How does a small protein cover a patch of leucines and aromatic rings while also satisfying the arginines, aspartates and asparagines among them? Greasy side chains favor burial, but polar groups that give up water need new partners. That was the problem posed by this site on an AraC-like DNA-binding protein from Advenella incenata.

The target sequence was: MFRSGSEADADSTGFTNGVNPSDHCLAGRVPNKQRQARHKLYTDITLWLYLNFGEASLTGTKVAQQFHISVRTLHKLFHEFNDSATFASFLNDIRMRNARNMLRDSLLGHLSVGDIGWLCGFSDSAHFGKVFKKYHSITPGQMRNRAHGDDEPEASC

The starting minibinder, 65 residues with three helices, was: MTLAEEIRAIEDPEEQFAYAQFYWFNYYEEKGDKEMEQVYLEAMYRWVKSQMDKRREALGGKPNQ

Modelled complex:
């Protein structure tokens, strides 16, 4: 596993990978190819999450099994390629963005808050409401009310 | 490699379509491009209807929208 960012060297001593005594055939090219492979794996995982975010119980263990890697490797991929999010927070961000969009949509107004939670992978409506409020600072019901033209919703939560 | 190129590489057409709708909706929503948002909202409606119909069939209810 290699630790460089997409264009950054591994550390401030930067030249260790290129100048290791026994690694003349490894000088820069092998780490770049291994990083490219890890980046592709990371991208494949995130694409899969965009497709499958509605599955309940989508744990790091299940995703790691899907891609034939360890949970530790899964977390390291996110640390390397998405320093603003863990695996869990990335998945919840997908779910919360889509839940917000569905709640705000007037043509989906016939769906209950619980239905939208279920579509976004939550089997427990109370849990969905808590996670949603943590992410968006208002409840799912308040988000819906604000969007569907009941009086201008208050910004003060 | 761009994320659009990776979506194009998905072999299953139904999977590629499902991913593209959620990816592009979020992309254009973040950019504030309302016209392109609308294009992908219709894909979302189709997905929602399919999921809710499957849920109702599993519960033995009548298949109504």
């Amino acid at each position: 596993m290699f630790r460089s960012g997409s264009e950054a060297d591994a550390d401030s001593t930067g030249f260790t990978n290129g100048v290791n005594p026994s690694d003349h055939c490894l000088a820069g090219r092998v780490p770049n190819k291994q990083r490219q492979a890890r980046h592709k794996l990371y991208t494949d995982i995130t694409l899969w999450l965009y497709l499958n975010f509605g599955e309940a119980s989508l744990t790091g263990t299940k995703v790691a099994q899907q891609f034939h890697i360890s949970v530790r490797t899964l977390h390291k991929l996110f640390h390397e390629f998405n320093d603003s999010a863990t695996f869990a927070s990335f998945l919840n961000d997908i779910r919360m963005r889509n839940a917000r969009n569905m709640l705000r949509d007037s043509l989906l107004g016939h769906l209950s808050v619980g239905d939208i939670g279920w579509l976004c992978g939550f089997s427990d409506s109370a849990h969905f409401g808590k996670v949603f409020k943590k992410y968006h600072s208002i409840t799912p019901g308040q988000m819906r009310n604000r969007a569907h033209g009941d009086d201008e919703p208050e910004a003060s939560c | 490699m761009t994320l659009a190129e990776e979506i194009r590489a998905i072999e299953d057409p139904e999977e590629q379509f499902a991913y593209a709708q959620f990816y592009w909706f979020n992309y254009y929503e973040e950019k504030g491009d309302k016209e392109m948002e609308q294009v992908y909202l219709e894909a979302m409606y189709r997905w929602v209807k399919s999921q809710m119909d499957k849920r109702r069939e599993a519960l033995g209810g009548k298949p109504n929208q």

Every structure and outcome here was computed, and none was confirmed by experiment.

At the start, the binder's third helix laid Tyr45, Trp47, Val48 and Met52 across a surface that included target Met102, Leu107, Leu108 and Leu119. Its second helix supplied aromatic rings, and its first touched target Leu47. Binder Glu29 and Arg55 formed salt bridges with target Arg100 and Asp115, respectively. Each design added mutations to the best binder so far, the incumbent.

The p.Glu6Phe, p.Glu15Gln and p.Glu29Ala mutant was predicted to bind less avidly than the incumbent. Binder Glu6 had sat near the like charge of target Asp44, and Glu15 had no steady partner. Alanine at 29 could not keep the salt bridge to target Arg100, which may have outweighed any relief from repulsion. No reliable pose emerged to check that idea.

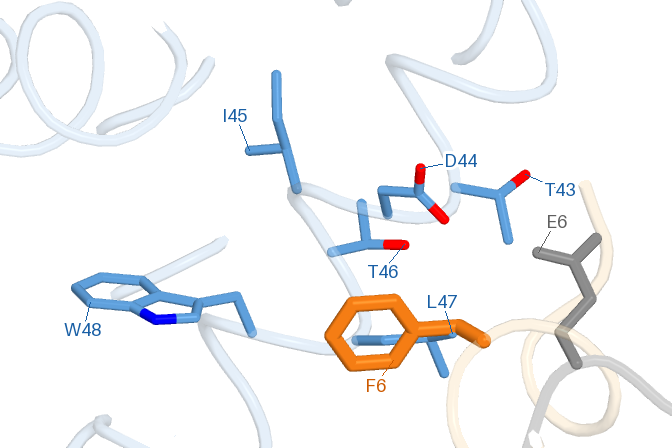
The p.Glu6Phe mutation is overlaid on the earlier pose near target Asp44 and Leu47, with the old side chain gray, the new one orange and target residues blue. Each close-up shows one of several predicted models, with close polar atoms joined by dashes; the text counts only contacts that most of the models share.

Carrying p.Glu6Pro, p.Phe22Met and p.Asn26Leu, the binder was expected to attach less firmly. Its Phe22 had rested against target Phe53 and Asn98, while Asn26 grazed a polar cluster nearby. The new complex was uncertain, but losing a flat ring and putting proline into the first helix were both plausible costs.

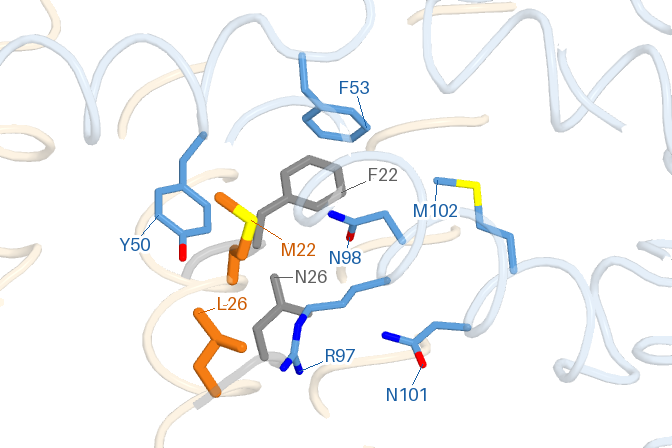
Here p.Phe22Met and p.Asn26Leu are overlaid on the earlier pose beside target Phe53, Asn98 and Asn101.

Once p.Ile7Val, p.Glu15Thr and p.Met52Glu were in the sequence, predicted affinity was lower. Binder positions 7 and 15 had made little contact, whereas Met52 had nestled among target Leu111, Asp115, Trp118 and Leu119. A carboxylate would probably suit neither those greasy neighbors nor the aspartate, although the mutant could not be placed reliably.

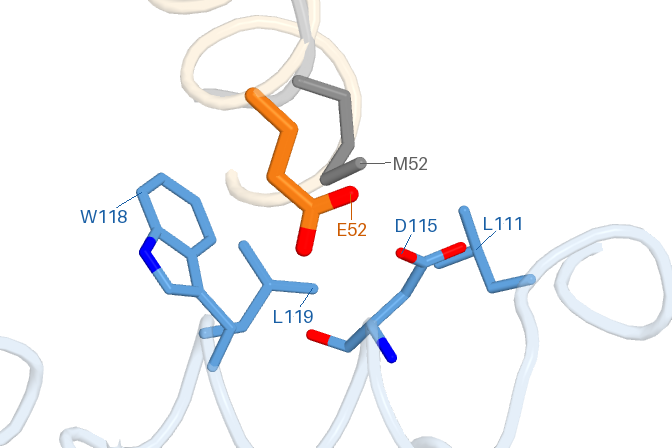
The p.Met52Glu mutation is overlaid on the earlier pose among target Leu111, Asp115, Trp118 and Leu119.

The next design tried p.Tyr19His, p.Gln51Met and p.Asp53Glu; modelled binding rose. Binder His19 kept the tyrosine's contact with target Leu47 but lost Tyr50, and position 53 still had no steady partner. Met51 reached target Trp118 as well as Leu119, suggesting that a flexible, nonpolar chain suited this patch better than an amide. Binder Glu29 also gained contact with target Asn101. No mutation was tested alone, and all three passed into the new incumbent.

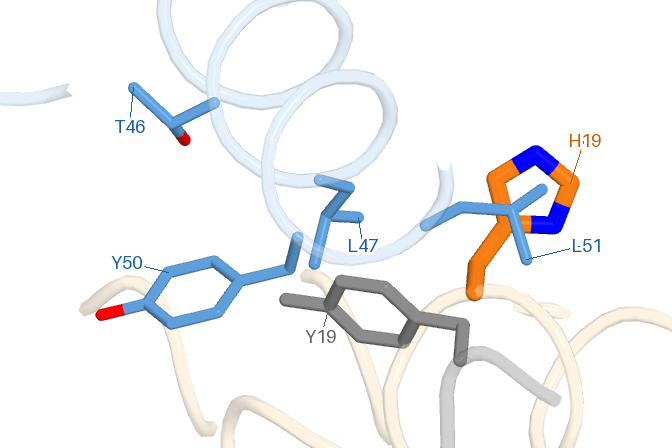
The p.Tyr19His mutation appears beside target Leu47, Tyr50 and Leu51.

The p.Ala18Val, p.Phe22Trp and p.Glu29Leu mutant was predicted to bind far less avidly than this incumbent. Binder Ala18 had brushed target Leu51, and Phe22 had lain against target Phe53 and Asn98, so enlarging both may have crowded the second helix. Leucine also removed the charge that now paired with target Arg100 and Arg104. There was no dependable structure to distinguish these explanations.

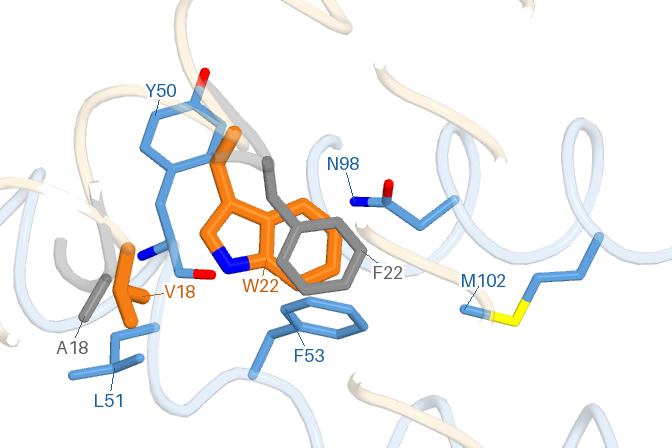
Here p.Phe22Trp and p.Ala18Val are overlaid on the earlier pose near target Leu51, Phe53 and Asn98.

With p.Ile7Ala, p.Leu41Val and p.Met51Glu, the binder was expected to attach much less firmly. Its Ile7 had touched target Leu47, and its Leu41 had only skimmed target Asp105. Glutamate at 51 put a charge where methionine had met target Trp118 and Leu119. The cost of stripping water from that charge offered one explanation, though the pose was unresolved.

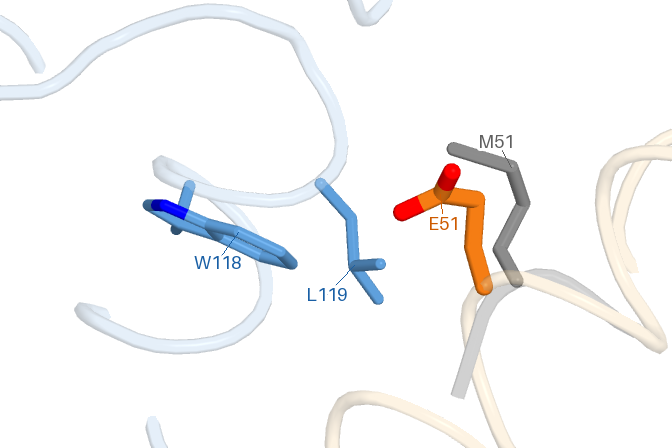
The p.Met51Glu mutation appears with target Trp118 and Leu119.

Once p.Leu3Phe, p.His19Val and p.Glu29Leu were in place, computed affinity was far lower. Binder Leu3 and His19 had both leaned on target Leu47, and a bulky ring and a short, branched chain may have fitted it poorly. The acid facing the target's arginines was also gone again. No convincing arrangement of the two proteins emerged.

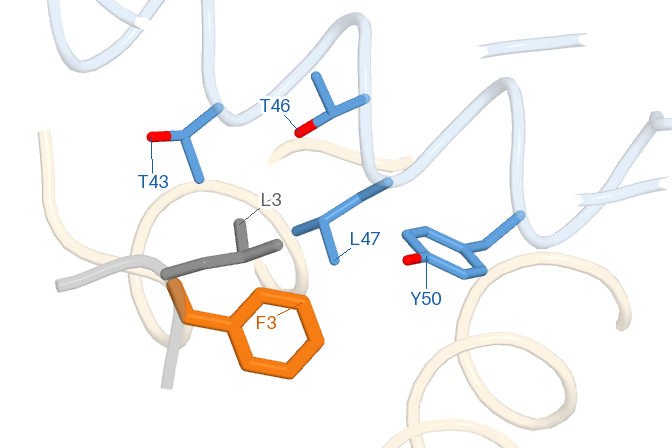
The p.Leu3Phe mutation is overlaid on the earlier pose near target Thr43, Leu47 and Tyr50.

Another design tried p.Glu29His, p.Lys34Arg and p.Leu41Phe; modelled binding dropped sharply. Binder Lys34 had already sat close to target Arg104. Arginine preserved that like charge, while histidine at 29 removed the acid that probably offset it. Phenylalanine added bulk near target Asp105, with effects that the uncertain pose left open.

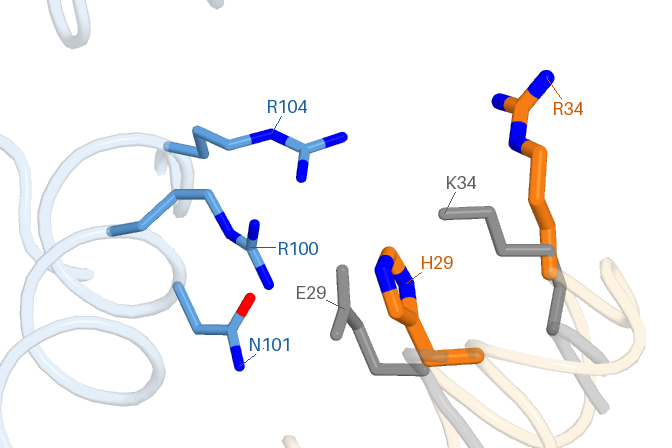
Here p.Glu29His and p.Lys34Arg are overlaid on the earlier pose facing target Arg100, Asn101 and Arg104.

The p.Leu3Ile, p.Asn26Gln and p.Tyr45Trp mutant was predicted to bind much less avidly. In the incumbent, Asn26 had hydrogen-bonded to target Asn98 and Asn101, while Tyr45 had bonded to target Asp105 and covered Leu107 and Leu108. Hydrogen bonds depend on reach and angle, so even related side chains may have missed their partners. Isoleucine also changed the branching beside target Leu47, and the complex could not be modelled with confidence.

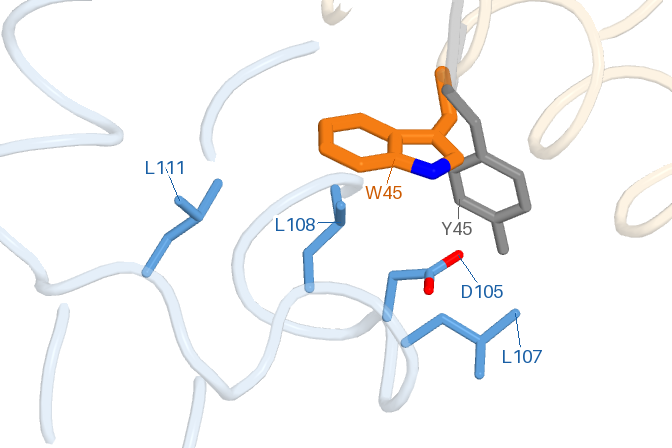
The p.Tyr45Trp mutation is overlaid on the earlier pose beside target Asp105, Leu107 and Leu108.

Carrying p.Met1Gly, p.Glu6Leu and p.Met51Leu, the binder was expected to hold on far less firmly. Its Met1 had made a backbone hydrogen bond to target His39, and its Glu6 had touched target Thr43. Leucine kept position 51 nonpolar, but perhaps lacked methionine's reach toward target Trp118 and Leu119. Without a trustworthy pose, the cause stayed unclear.

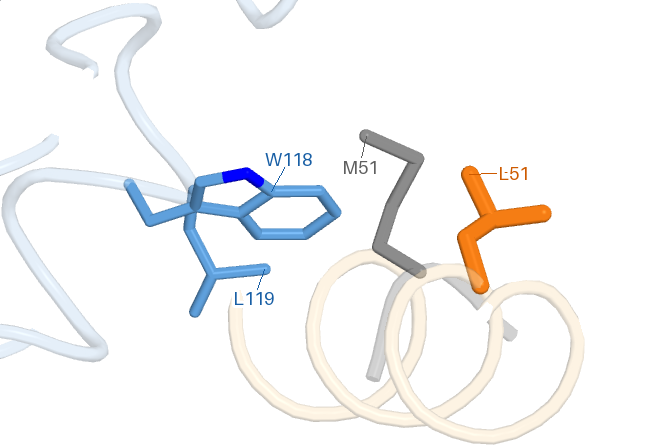
The p.Met51Leu mutation is overlaid on the earlier pose against target Trp118 and Leu119.

Once p.Glu29Ile, p.Leu41Gly and p.Arg55His were introduced, predicted affinity was much lower. Binder Arg55 had paired with target Asp115 and lain along Trp118, a double role that a short, mostly neutral histidine would struggle to fill. Isoleucine could not replace the salt bridges of Glu29, and glycine may have loosened the third helix. The binder found no clear placement.

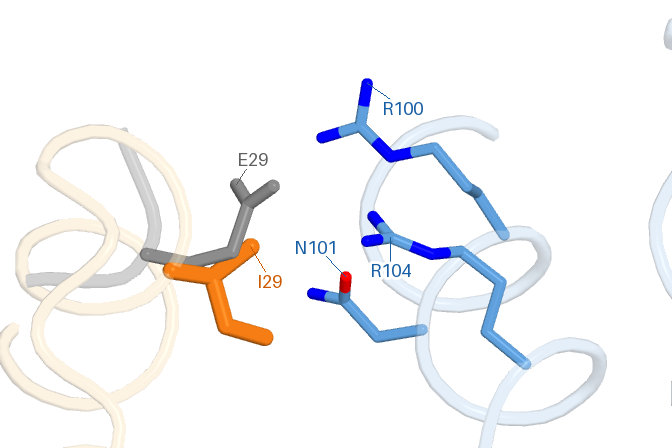
The p.Glu29Ile mutation is overlaid on the earlier pose near target Arg100, Asn101 and Arg104.

Next came p.Leu3Asp, p.Ile7Val and p.Arg55Gln; computed binding fell steeply. Binder Leu3 and Ile7 had both contacted target Leu47, and the replacements offered it a charge and a shorter chain. Glutamine at 55 had no positive charge for target Asp115. Either loss could have mattered, but the new contacts were too uncertain to read.

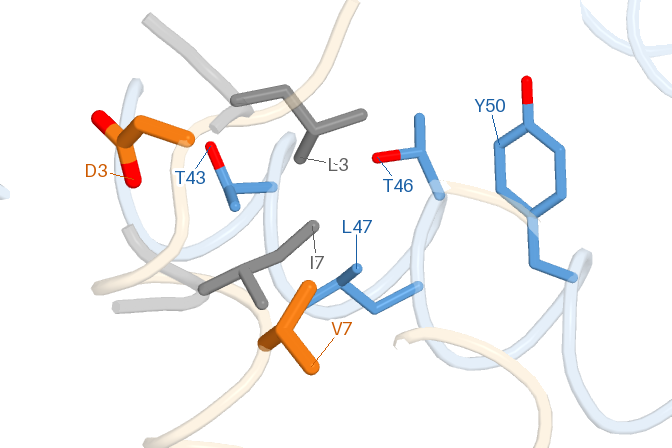
Here p.Leu3Asp and p.Ile7Val are overlaid on the earlier pose around target Thr43 and Leu47.

The p.Tyr23Leu, p.Asn26Lys and p.Arg55Ala mutant was predicted to bind far less avidly than the incumbent. It gave up the ring that had met target Tyr50, the amide that had bonded to target Asn98 and Asn101, and the partner of target Asp115. Lysine may also have been repelled by target Arg97, though no settled pose showed this.

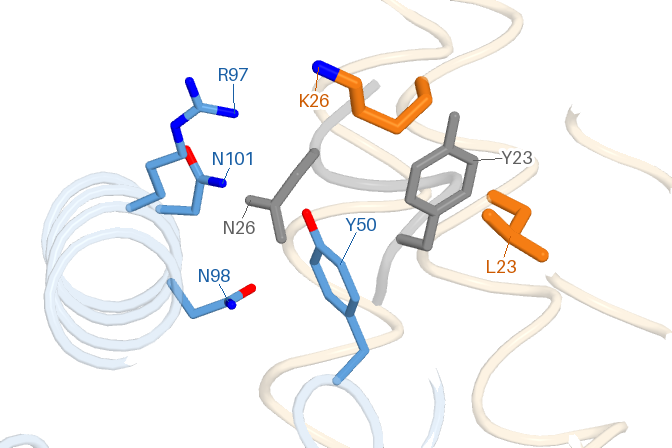
Here p.Asn26Lys and p.Tyr23Leu are overlaid on the earlier pose beside target Tyr50, Arg97, Asn98 and Asn101.

Carrying p.Gln16Asp, p.His19Tyr and p.Val48Ala, the binder was expected to attach far more firmly. The local contacts explained little. Binder position 16 had no steady partner before or after, the restored Tyr19 touched target Leu47 as histidine had, and Ala48 kept target Leu108 while losing Leu119.

The whole binder, however, had shifted. Its first helix released target Thr43 and Leu47, while its Phe17 settled against target Phe53, Asn98 and Met102. Binder Phe22 now met target Leu47 and Tyr50, and Glu29 paired with target Arg97. A smaller residue at 48 may have allowed this reseating, but the credit belonged to the three mutations together, and this design became the incumbent.

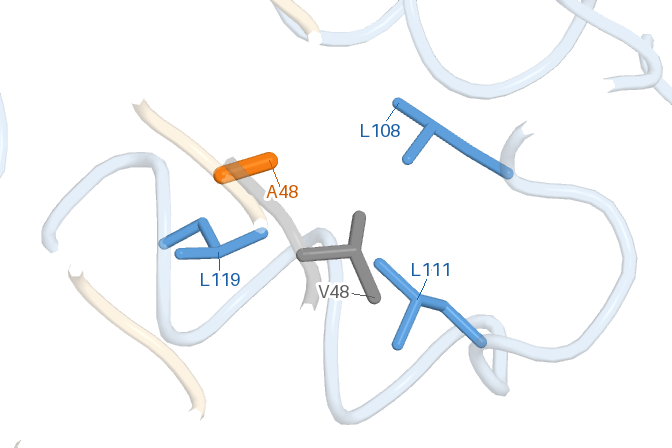
The p.Val48Ala mutation appears among target Leu108, Leu111 and Leu119.

Once p.Glu15Asp, p.Phe17Leu and p.Gln21Arg were in the sequence, modelled affinity was far lower. Binder Leu17 touched target Leu51, abandoning the patch that phenylalanine had covered. Arg21 kept glutamine's hydrogen bond to the backbone of target Tyr50 but lost the one to Asn98, and position 15 remained marginal. Contacts came and went elsewhere, yet the withdrawal from target Asn98 and Met102 seemed the likeliest cost.

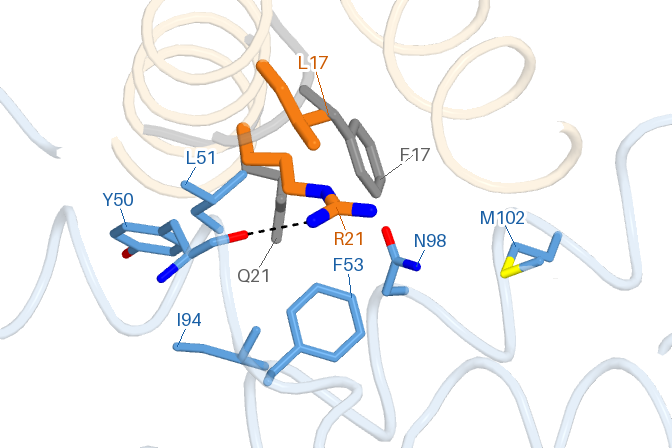
Here p.Gln21Arg and p.Phe17Leu appear with target Tyr50, Leu51, Phe53, Asn98 and Met102.

A further design tried p.Glu14Ser, p.Lys31Arg and p.Tyr45Phe; predicted binding dropped greatly. Binder Glu14 had only grazed target Leu51, and Lys31 had no steady contact. In the shifted incumbent, Tyr45 lay on target Leu107 and Leu108 without its earlier hydrogen bond, a role phenylalanine might have filled. The old contacts did not explain this result, and no reliable new pose was available.

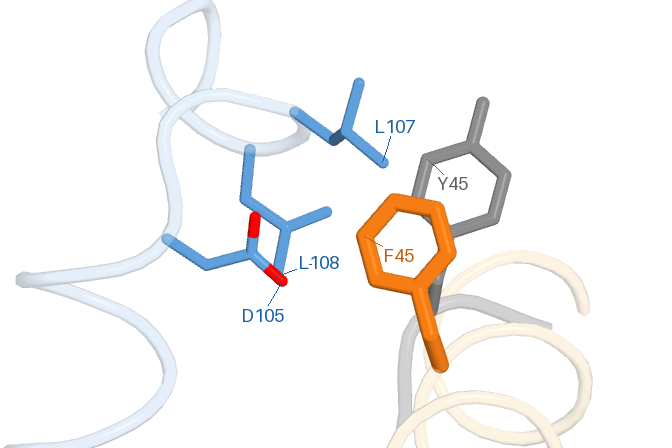
The p.Tyr45Phe mutation is overlaid on the earlier pose near target Asp105, Leu107 and Leu108.

The p.Tyr27Trp, p.Glu29Arg and p.Arg55Lys mutant was computed to bind much less avidly. Binder Tyr27 had no regular partner, but reversing the charge at 29 would set an arginine against target Arg97. Lysine at 55 kept a charge for target Asp115, though it lacked arginine's flat end group to offer Trp118. Both readings were tentative, since the pose was poorly defined.

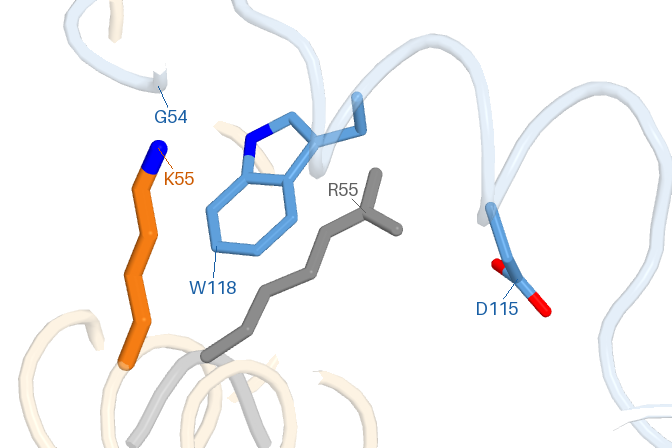
The p.Arg55Lys mutation is overlaid on the earlier pose beside target Asp115 and Trp118.

With p.Leu3Lys, p.Tyr27Leu and p.Tyr40Phe, the binder was expected to attach about as firmly as before. Its positions 3 and 27 made no steady contact in either form. Phe40 still rested on target Asn101 but lost tyrosine's hydrogen bonds to Asn98 and Asn101, and binder Phe17 lost touch with target Met102. Those bonds may have been worth little more than bonds to water, unless the other mutations compensated. The incumbent stayed.

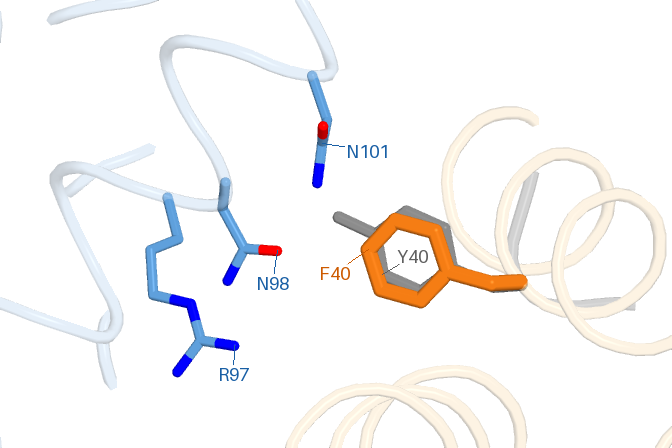
The p.Tyr40Phe mutation appears beside target Arg97, Asn98 and Asn101.

The best design overall therefore carried p.Gln16Asp, p.Val48Ala, p.Gln51Met and p.Asp53Glu, with position 19 back at tyrosine. It had a confidently modelled interface and was predicted to bind far better than the start.

Its sequence was: MTLAEEIRAIEDPEEDFAYAQFYWFNYYEEKGDKEMEQVYLEAMYRWAKSMMEKRREALGGKPNQ

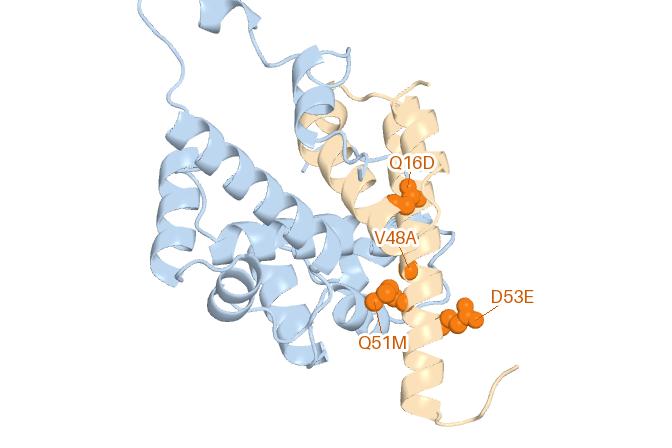
The whole final complex shows the target in pale blue and the binder in pale orange, with side chains that differ from the start as orange spheres.

So what did this target want? The predictions favored two helices presenting a broad nonpolar face. On the binder's second helix, that meant aromatic rings at 17, 19 and 22 against target Phe53, Met102, Leu47 and Tyr50, with amides at 21 and 26 for hydrogen bonds. On the third, it meant Tyr45 over target Leu107 and Leu108, Trp47 against target Phe53, Met102 and Leu119, a small residue at 48, and flexible methionines at 51 and 52 around target Leu119. Opposite charges completed the fit, with binder Glu29 facing target Arg97 and binder Arg55 facing target Asp115.

Because mutations came in groups, each preference remained an inference. Still, every design that replaced Glu29 or Arg55 fared worse. The predictions also favored keeping acids out of binder positions 51 and 52, retaining phenylalanine at 17 and 22, and treating even conservative swaps at 26, 45 and 51 with caution.